# Substitutions in a minibinder against a MmcQ/YjbR family protein

The starting design is a helical, 70-residue minibinder that rests its third and fourth helices, and the loop between them, against a MmcQ/YjbR family DNA-binding protein from Bacillota. All structures and binding effects described here are computed rather than measured, and may be mistaken.

Target sequence: MTESKTAGSMTRRELIEYCLTYPDAYEDYPFDERADVPGAWTVMRHGLNQKSFAFVYERDGLCVNLKCEPEQADFFRKVYAGVTPAYHMNKQHWNTVHLNSDVPWDELRDMIEHSYRLTMPKRGQ

Starting design: DRRIEALEAILRSPGRNPRSQLEQLRAREEEFGADAMDIIDEADPLFPGPNPLLIAIIRALIRRAREEEQ

Predicted complex (target, then binder):
């Protein structure tokens, strides 16, 4: 098997480490004093502008909330059972992707990269 | 500390109405860091009832303010 991990087999730490491979990315815990608290939300941010590009948490399995343009977000929700509107967040721009679902790792990787790029500092900033 | 009192008042708002809480938080945005405002700006203002994301960030802001007074 030469494929990377399926989305369903990826651990929380592995997902966070993948997000950390993006330039200037860091992990933050804005809701909790301790990073190791069960149920903590990990927020992946850009160092330069401190904007979030991924929210990693556990709710009936591993989840990640990712930003996307409204039409593309709606498209993914219709294509994948594992893509739902991000509860509590601006649903026009944020989806929840469930890792133990019909979403393949390659697609999740593309979604993470897209969210990262959407939230980058704009040119000249 | 007026900042703590304001945040506690926002947290206790009747019904914990997300739209009202967001308006009050944004009126004081210069008092918070860019990291907190990022979370506040992405919360759903139309959530029907208390928004757990807003409640969590308000509580975190209160905790941070209390620690700064030490």
């Amino acid at each position: 098997m030469t494929e990377s991990k399926t989305a369903g087999s990826m651990t929380r730490r592995e997902l966070i480490e993948y997000c950390l491979t993006y330039p200037d990315a860091y992990e933050d815990y804005p809701f909790d004093e301790r990073a190791d608290v069960p149920g903590a939300w990990t927020v992946m941010r850009h160092g330069l502008n401190q904007k979030s590009f991924a929210f990693v948490y556990e709710r009936d399995g591993l989840c990640v909330n990712l930003k996307c343009e409204p039409e593309q977000a709606d498209f993914f929700r219709k294509v994948y059972a594992g893509v739902t509107p991000a509860y509590h967040m601006n649903k026009q721009h944020w989806n929840t992707v469930h890792l133990n679902s019909d979403v393949p790792w390659d697609e999740l990787r593309d979604m993470i990269e897209h969210s990262y790029r959407l939230t980058m500092p704009k040119r000249g900033q | 500390d007026r900042r703590i009192e304001a945040l506690e008042a926002i947290l206790r708002s009747p019904g914990r109405n997300p739209r009202s809480q967001l308006e009050q938080l944004r009126a004081r945005e210069e008092e918070f860091g860019a990291d907190a405002m990022d979370i506040i700006d992405e919360a759903d203002p139309l959530f029907p009832g208390p928004n757990p994301l807003l409640i969590a960030i308000i509580r975190a802001l209160i905790r941070r303010a209390r620690e700064e007074e030490q």

Binder helix 3 lies against target strand residues Arg45, Phe55 and Trp94. The loop that follows runs along the target's Tyr87 to Lys91 segment, and helix 4 gathers nonpolar side chains around target Phe31. Each candidate is made from, and compared with, the best design so far, which at first is the starting design.

## 1. p.Asn51Ser

The calculation strongly disfavors p.Asn51Ser. In the starting design, Asn51 of the binder loop forms a hydrogen bond to the backbone of target His88. With serine, the binder cannot be placed reliably. Serine is also polar, but its shorter side chain may not reproduce the geometry of the amide. Asn51 stays.

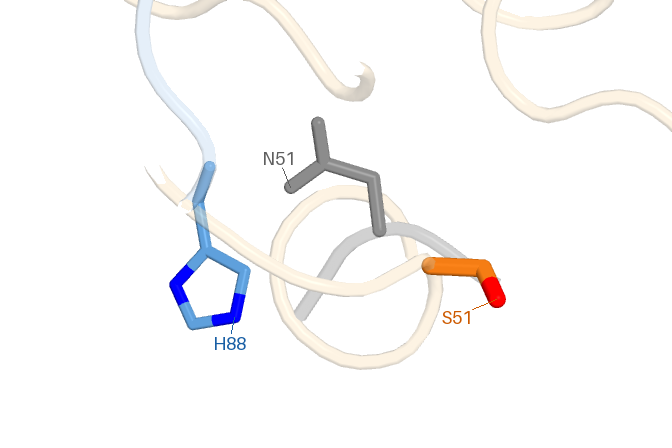
The p.Asn51Ser variant is laid onto the earlier pose beside target His88, with the old side chain gray, the new one orange and the target blue. Each close-up shows one of several predicted models, with close polar atoms joined by dashes; the description keeps to bonds found in a majority of the models.

## 2. p.Arg64Ile

With p.Arg64Ile, the modelled interaction gets much weaker, and the substitution is dropped. Arg64, in binder helix 4, only grazes target Pro30, yet the candidate has no dependable binding arrangement. So slight a contact does not explain so large a loss.

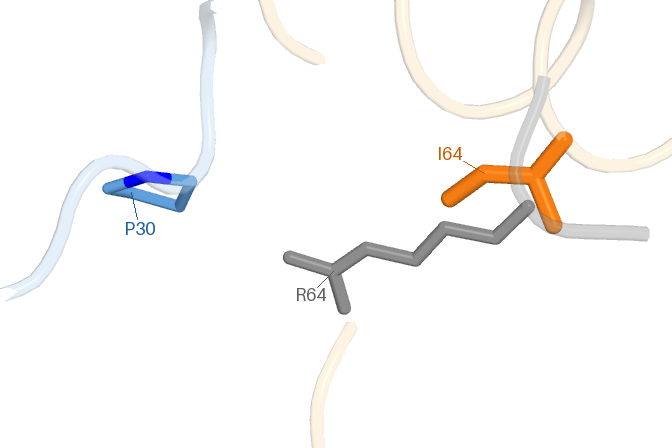
The p.Arg64Ile substitution is shown with target Pro30.

## 3. p.Ala56Val

The p.Ala56Val candidate is heavily disfavored by the calculation. Ala56 in binder helix 4 sets its methyl group against target Phe31, whereas valine leaves the binder's position uncertain. A side chain that branches next to the backbone may crowd this contact, and it also suits a helix less well. Alanine is retained.

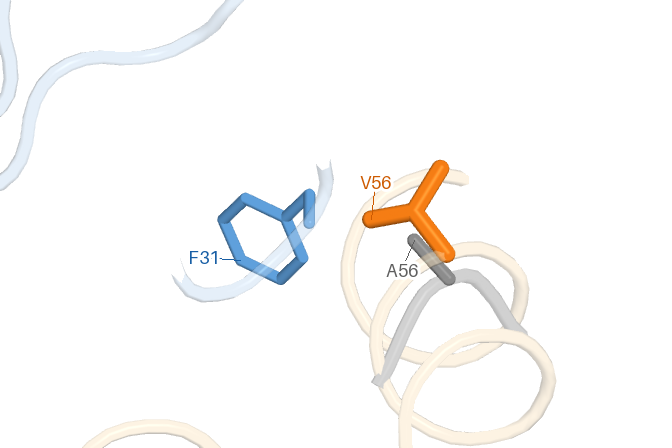
The p.Ala56Val substitution appears beside target Phe31.

## 4. p.Asp38Asn

The modelled interaction weakens with p.Asp38Asn. Asp38, in binder helix 3, forms a salt bridge with target Arg45, leans on Lys51, and hydrogen bonds to the backbone and side chain of Ser52. Asparagine yields no trustworthy complex and is not kept. Because it preserves the size of aspartate, the loss probably reflects the missing charge or the exchange of an accepting oxygen for a donating nitrogen.

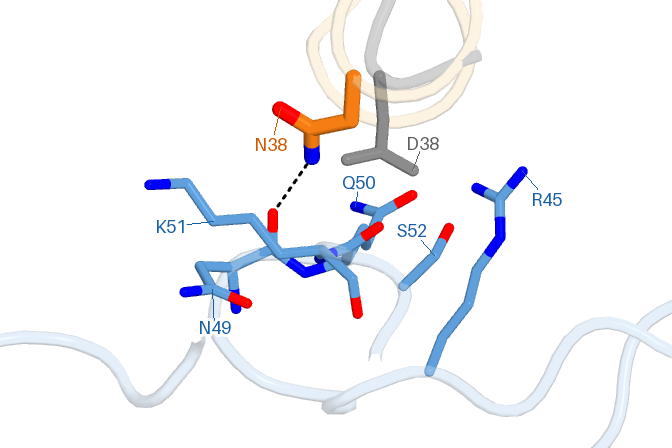
Target Arg45, Lys51 and Ser52 are drawn around p.Asp38Asn.

## 5. p.Ala56Tyr

The calculation disfavors p.Ala56Tyr, and alanine again stays. The compact contact between helix 4 and target Phe31 gives way to an unresolved placement, suggesting little room for another ring. Tyrosine costs less than the smaller valine, however, so shape or helix preference probably matters alongside bulk.

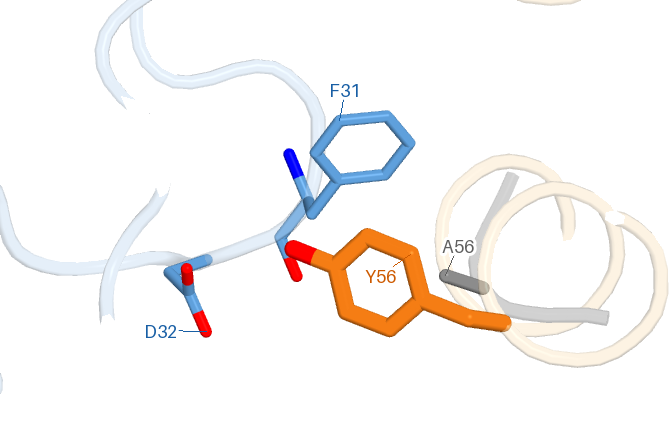
The p.Ala56Tyr variant is overlaid on the earlier pose near target Phe31 and Asp32.

## 6. p.Ile39Trp + p.Asn51Ala

Together, p.Ile39Trp + p.Asn51Ala make the modelled interaction weaker. Ile39 of binder helix 3 normally nestles against target Phe31 and Phe55, while binder Asn51 bonds to the backbone of target His88. The candidate's own contacts cannot be assigned with confidence. Tryptophan may overfill the aromatic patch, and alanine has no side-chain hydrogen bond to offer, but the effects cannot be separated. Neither substitution is carried forward.

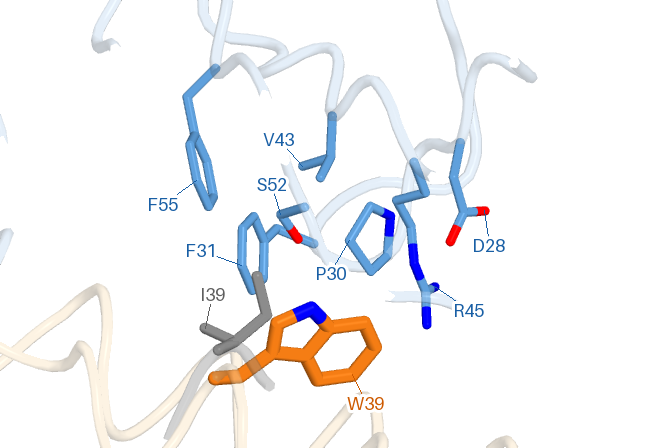
The p.Ile39Trp substitution is shown among target residues including Pro30, Phe31 and Phe55.

## 7. p.Asp44Gly

The p.Asp44Gly substitution is disfavored by the calculation and set aside. In the binder loop, Asp44 makes a backbone-to-backbone hydrogen bond with target His88, touches Met89 and forms a salt bridge with Lys91. The glycine candidate finds no well-defined position. It lacks the charged side chain, and its flexibility may also loosen the backbone pairing.

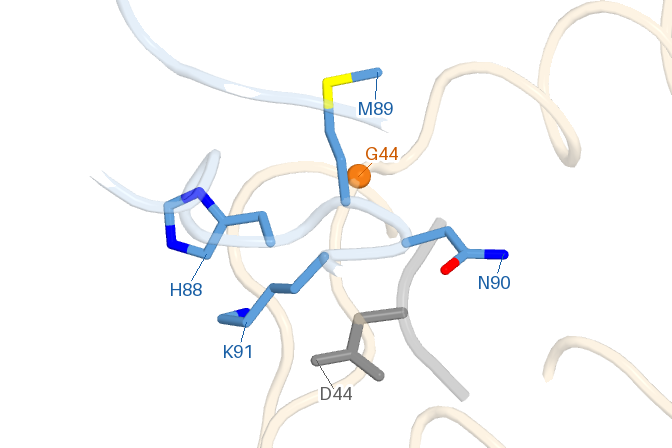
The p.Asp44Gly variant is laid onto the earlier pose alongside target His88 to Lys91.

## 8. p.Glu42Asn

With p.Glu42Asn, the modelled interaction gets stronger. Glu42, at the end of binder helix 3, has a salt bridge to target Lys67, a backbone-to-backbone hydrogen bond with Asn90, and both a hydrogen bond and packing contact with Trp94. Asparagine gives up the salt bridge and keeps the rest.

One reading is that a shorter, neutral amide fits more comfortably beside Trp94. A charged group pays to shed water at an interface, and a salt bridge does not always repay that cost. This candidate becomes the best design so far.

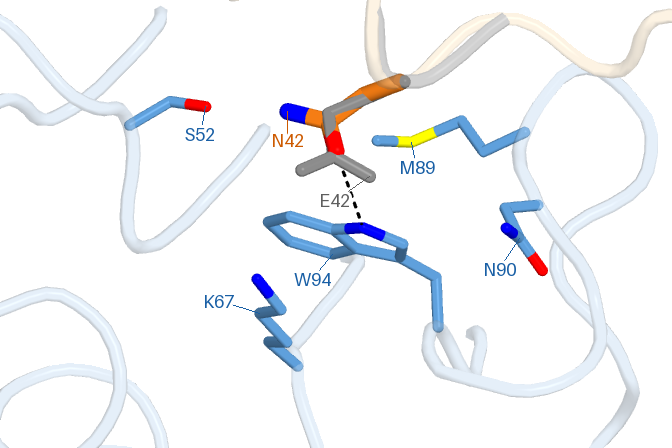
The p.Glu42Asn substitution is shown with target Lys67, Asn90 and Trp94.

## 9. p.Asp35Pro + p.Asp44Pro

Relative to the Asn42 design, p.Asp35Pro + p.Asp44Pro is strongly disfavored by the calculation. Both binder residues hydrogen bond through their backbones, Asp35 in helix 3 to target Arg45 and Asp44 in the loop to target His88. With the prolines, no reliable complex emerges. Proline restricts the backbone and lacks an amide hydrogen, so it could disturb either site, and it also removes the charge that pairs with target Lys91. The pair is discarded, with the share of each unknown.

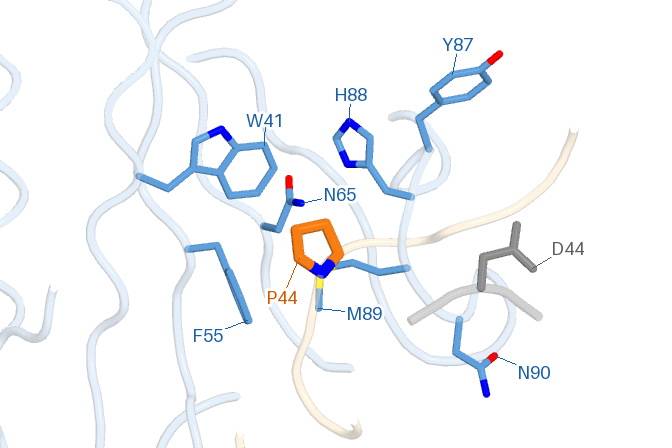
The variant carrying p.Asp44Pro is overlaid on the earlier pose near target residues including Tyr87, His88 and Met89.

## 10. p.Asp38Tyr

A much weaker modelled interaction follows from p.Asp38Tyr. The binder's aspartate ties helix 3 to target Arg45 and Ser52, while tyrosine leaves the docking uncertain. As with asparagine, the charge is gone, and a bulky ring in this polar site plausibly adds to the penalty. Asp38 remains.

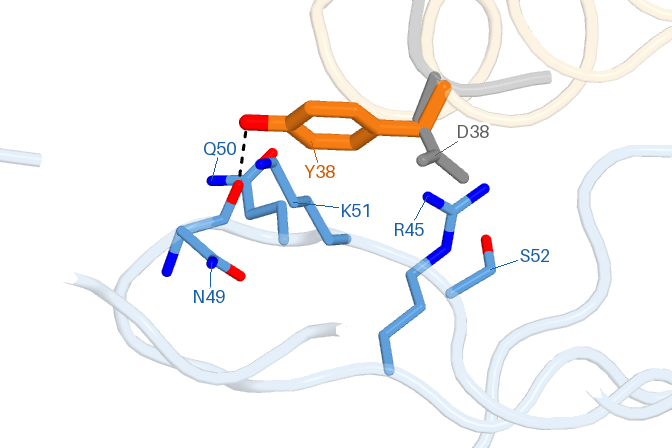
The p.Asp38Tyr substitution appears with target Arg45 and Asn49 to Ser52.

## 11. p.Arg63Ile

The calculation disfavors p.Arg63Ile. In the best design so far, Arg63 of helix 4 lightly brushes target Pro30, Phe31 and Asp32, and isoleucine makes no persistent contact in its place. Elsewhere, binder Ile39 trades target Pro30 for Phe55. A long, positive side chain may better suit the acidic stretch at target Asp32 and Glu33, although these faint contacts do not establish that. Arginine is kept.

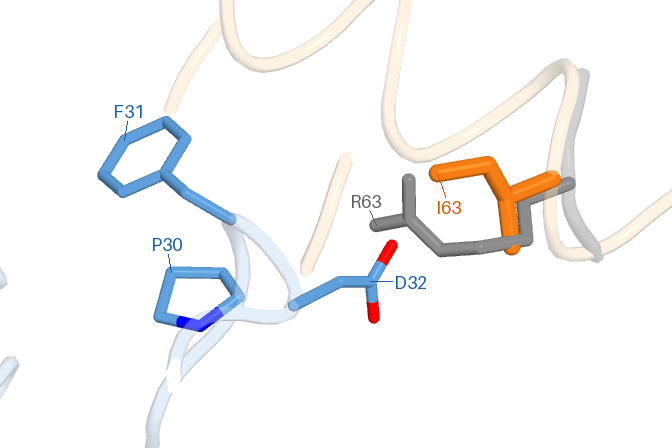
Target Pro30, Phe31 and Asp32 are drawn with p.Arg63Ile.

## 12. p.Asp44Tyr

For p.Asp44Tyr, the modelled interaction gets weaker. Tyrosine lies against target Tyr87, replacing the aspartate's links to His88, Met89 and Lys91, and the binder shifts. Binder Asp38 loses its salt bridge to target Arg45 and meets Trp94. Binder Asp35 moves away from target Asp28, exchanges its backbone bond to Arg45 for a salt bridge, and bonds to Ser52. These new contacts apparently fail to make up for the original arrangement, and the candidate is not retained.

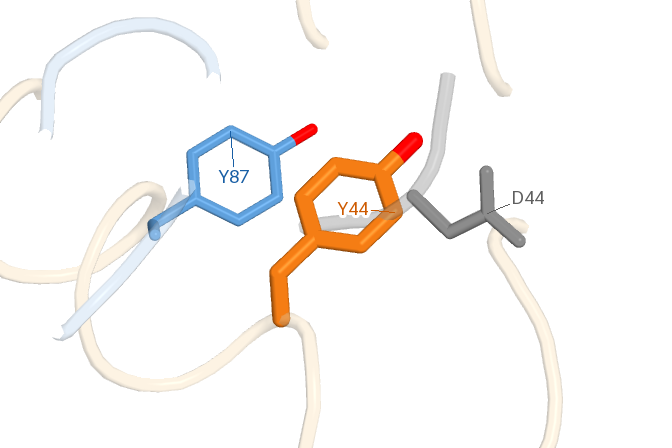
The p.Asp44Tyr substitution is shown by target Tyr87, with the old binder laid onto the new pose.

## 13. p.Asp35Ser

The modelled interaction is essentially unchanged by p.Asp35Ser. Serine in binder helix 3 preserves the backbone hydrogen bond to target Arg45 and removes a negative charge near target Asp28. Binder Arg64 also gains a hydrogen bond to the backbone of target Pro30. These apparent benefits bring no clear advantage, suggesting that the repulsion is minor. The best design so far keeps Asp35.

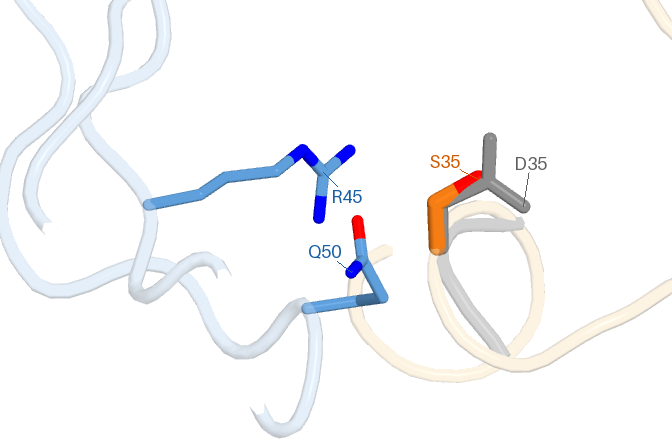
The p.Asp35Ser substitution appears beside target Arg45 and Gln50.

## 14. p.Asn51Arg

The p.Asn51Arg candidate is sharply disfavored by the calculation and goes no further. Where asparagine links the binder loop to the backbone of target His88, arginine gives no credible placement. Since shorter serine and longer arginine both fare badly despite being able to donate hydrogen bonds, the site seems to need a particular reach and shape.

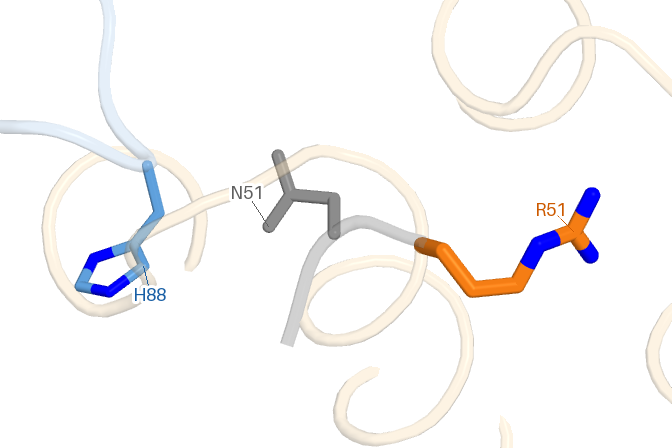
The p.Asn51Arg variant is superimposed on the earlier pose next to target His88.

## 15. p.Ala43Leu + p.Pro52Lys

Combining p.Ala43Leu + p.Pro52Lys greatly weakens the modelled interaction. Ala43 in the binder loop only skims target His88, Met89 and Asn90, while Pro52, at the start of binder helix 4, rests against His88. The candidate's position is too uncertain to describe. Flexible, charged lysine may lose both the packing and the rigidity of proline, but leucine could also contribute. Neither is adopted.

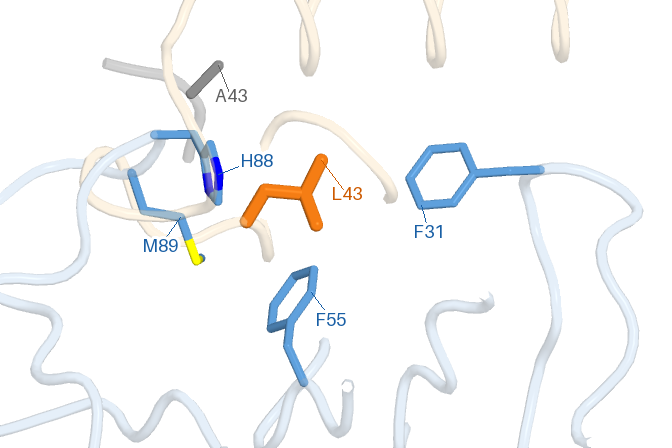
The variant carrying p.Ala43Leu is laid onto the earlier pose with target Phe31, Phe55, His88 and Met89.

## 16. p.Phe47Glu + p.Ile57Phe

The calculation favors p.Phe47Glu + p.Ile57Phe. In the binder loop, Phe47 lies against target Tyr87 and His88. Glutamate lets go of Tyr87 but stays against His88 and adds a hydrogen bond to it. In helix 4, Phe57 meets target Phe31, as isoleucine does before it. Binder Ile39 also gains contact with target Phe55, while binder Ala56 loses contact with target Phe31.

A polar partner for histidine and an aromatic partner for phenylalanine are both plausible benefits, but neither is tested alone. Both substitutions join Asn42 in the best design so far.

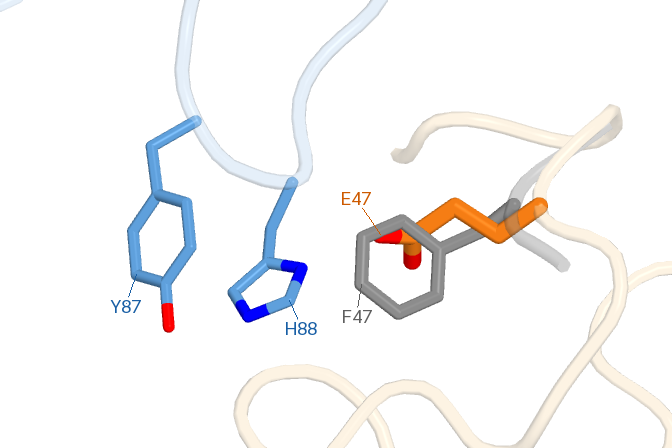
The p.Phe47Glu substitution is shown with target Tyr87 and His88.

## 17. p.Asp38Ala + p.Arg64Ala

The modelled interaction becomes far weaker with p.Asp38Ala + p.Arg64Ala, and the pair is rejected. The binder loses the carboxylate that engages target Arg45 and Ser52, along with an arginine in marginal contact with target Pro30, and it no longer docks convincingly. Asp38 is the more obvious suspect, but the earlier result for p.Arg64Ile cautions against blaming it alone.

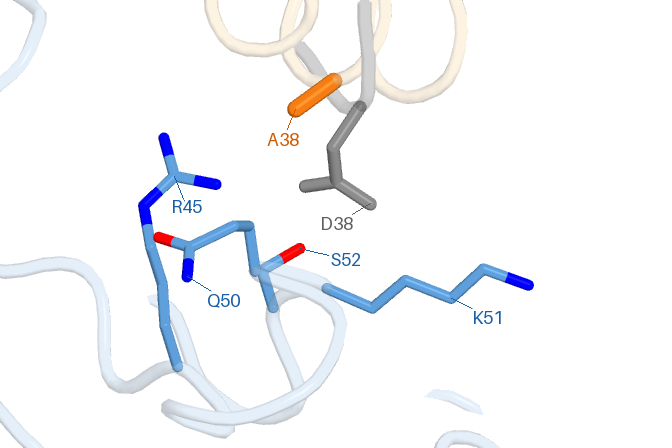
The variant carrying p.Asp38Ala is overlaid on the earlier pose near target Arg45, Lys51 and Ser52.

## 18. p.Ala43Ile

The p.Ala43Ile substitution strengthens the modelled interaction and is carried forward. Like alanine, isoleucine at this loop position makes only glancing contact with target His88, Met89 and Asn90. The differences lie elsewhere: binder Glu47 gains a salt bridge with target Lys91, and binder Ala56 regains target Phe31. The benefit may therefore be indirect, with the branched side chain settling the loop. Leucine here is tested only alongside p.Pro52Lys, so the two isomers cannot be compared directly.

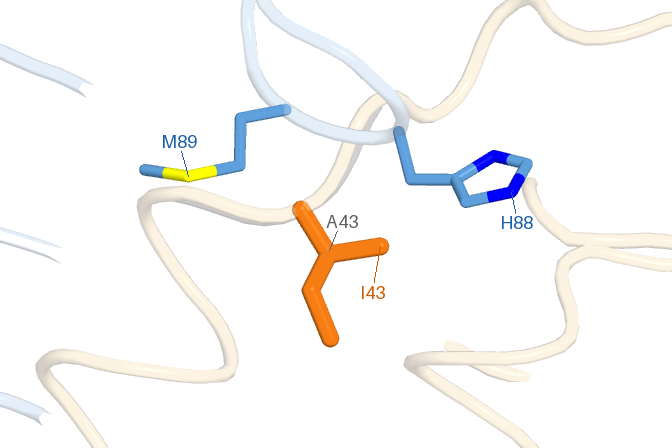
The p.Ala43Ile substitution appears beside target His88 and Met89.

## The best design and what the target wants

The best design overall is candidate 18, carrying p.Glu42Asn + p.Ala43Ile + p.Phe47Glu + p.Ile57Phe. The calculation strongly favors it over the starting design and predicts its interface with confidence.

Final sequence: DRRIEALEAILRSPGRNPRSQLEQLRAREEEFGADAMDIIDNIDPLEPGPNPLLIAFIRALIRRAREEEQ

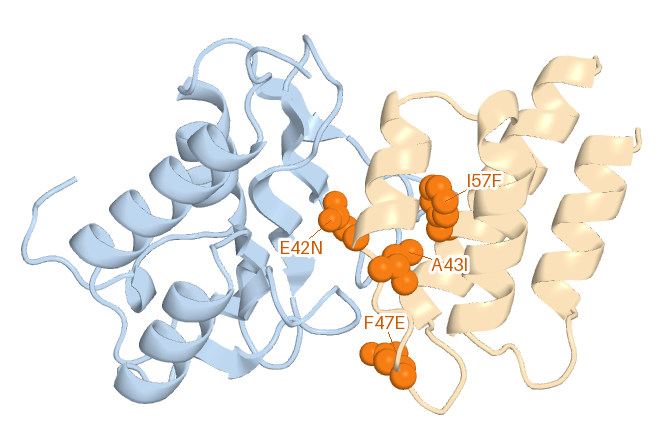
The whole final complex is shown with the target pale blue, the binder pale orange and the side chains that differ from the start as orange spheres.

On binder helix 3, the predictions favor aspartate at position 38 for target Arg45 and Ser52, and neutral asparagine over glutamate at 42 beside target Trp94. Ile39 supplies nonpolar packing against target Pro30, Phe31 and Phe55. Position 35 bonds through its backbone and accepts either aspartate or serine.

In the binder loop, they favor Asp44 and Asn51, which hold the backbone of target His88, together with isoleucine at 43. Acidic side chains at 44 and 47 both pair with target Lys91. On helix 4, the favored design sets Pro52 against target His88 and surrounds target Phe31 with Leu53, a small Ala56 and Phe57, although Phe57 and Glu47 are supported only as a pair. Arginine is preferred to isoleucine at 63 and 64, and in the final model these arginines bond to the target backbone at Asp32 and Tyr29, respectively.

The predictions argue against removing the charge at binder position 38, replacing Asp44 or Asn51, and enlarging Ala56. Proline at 35 or 44, tryptophan at 39, leucine at 43 and lysine at 52 also warrant caution, though each is disfavored only as part of a pair.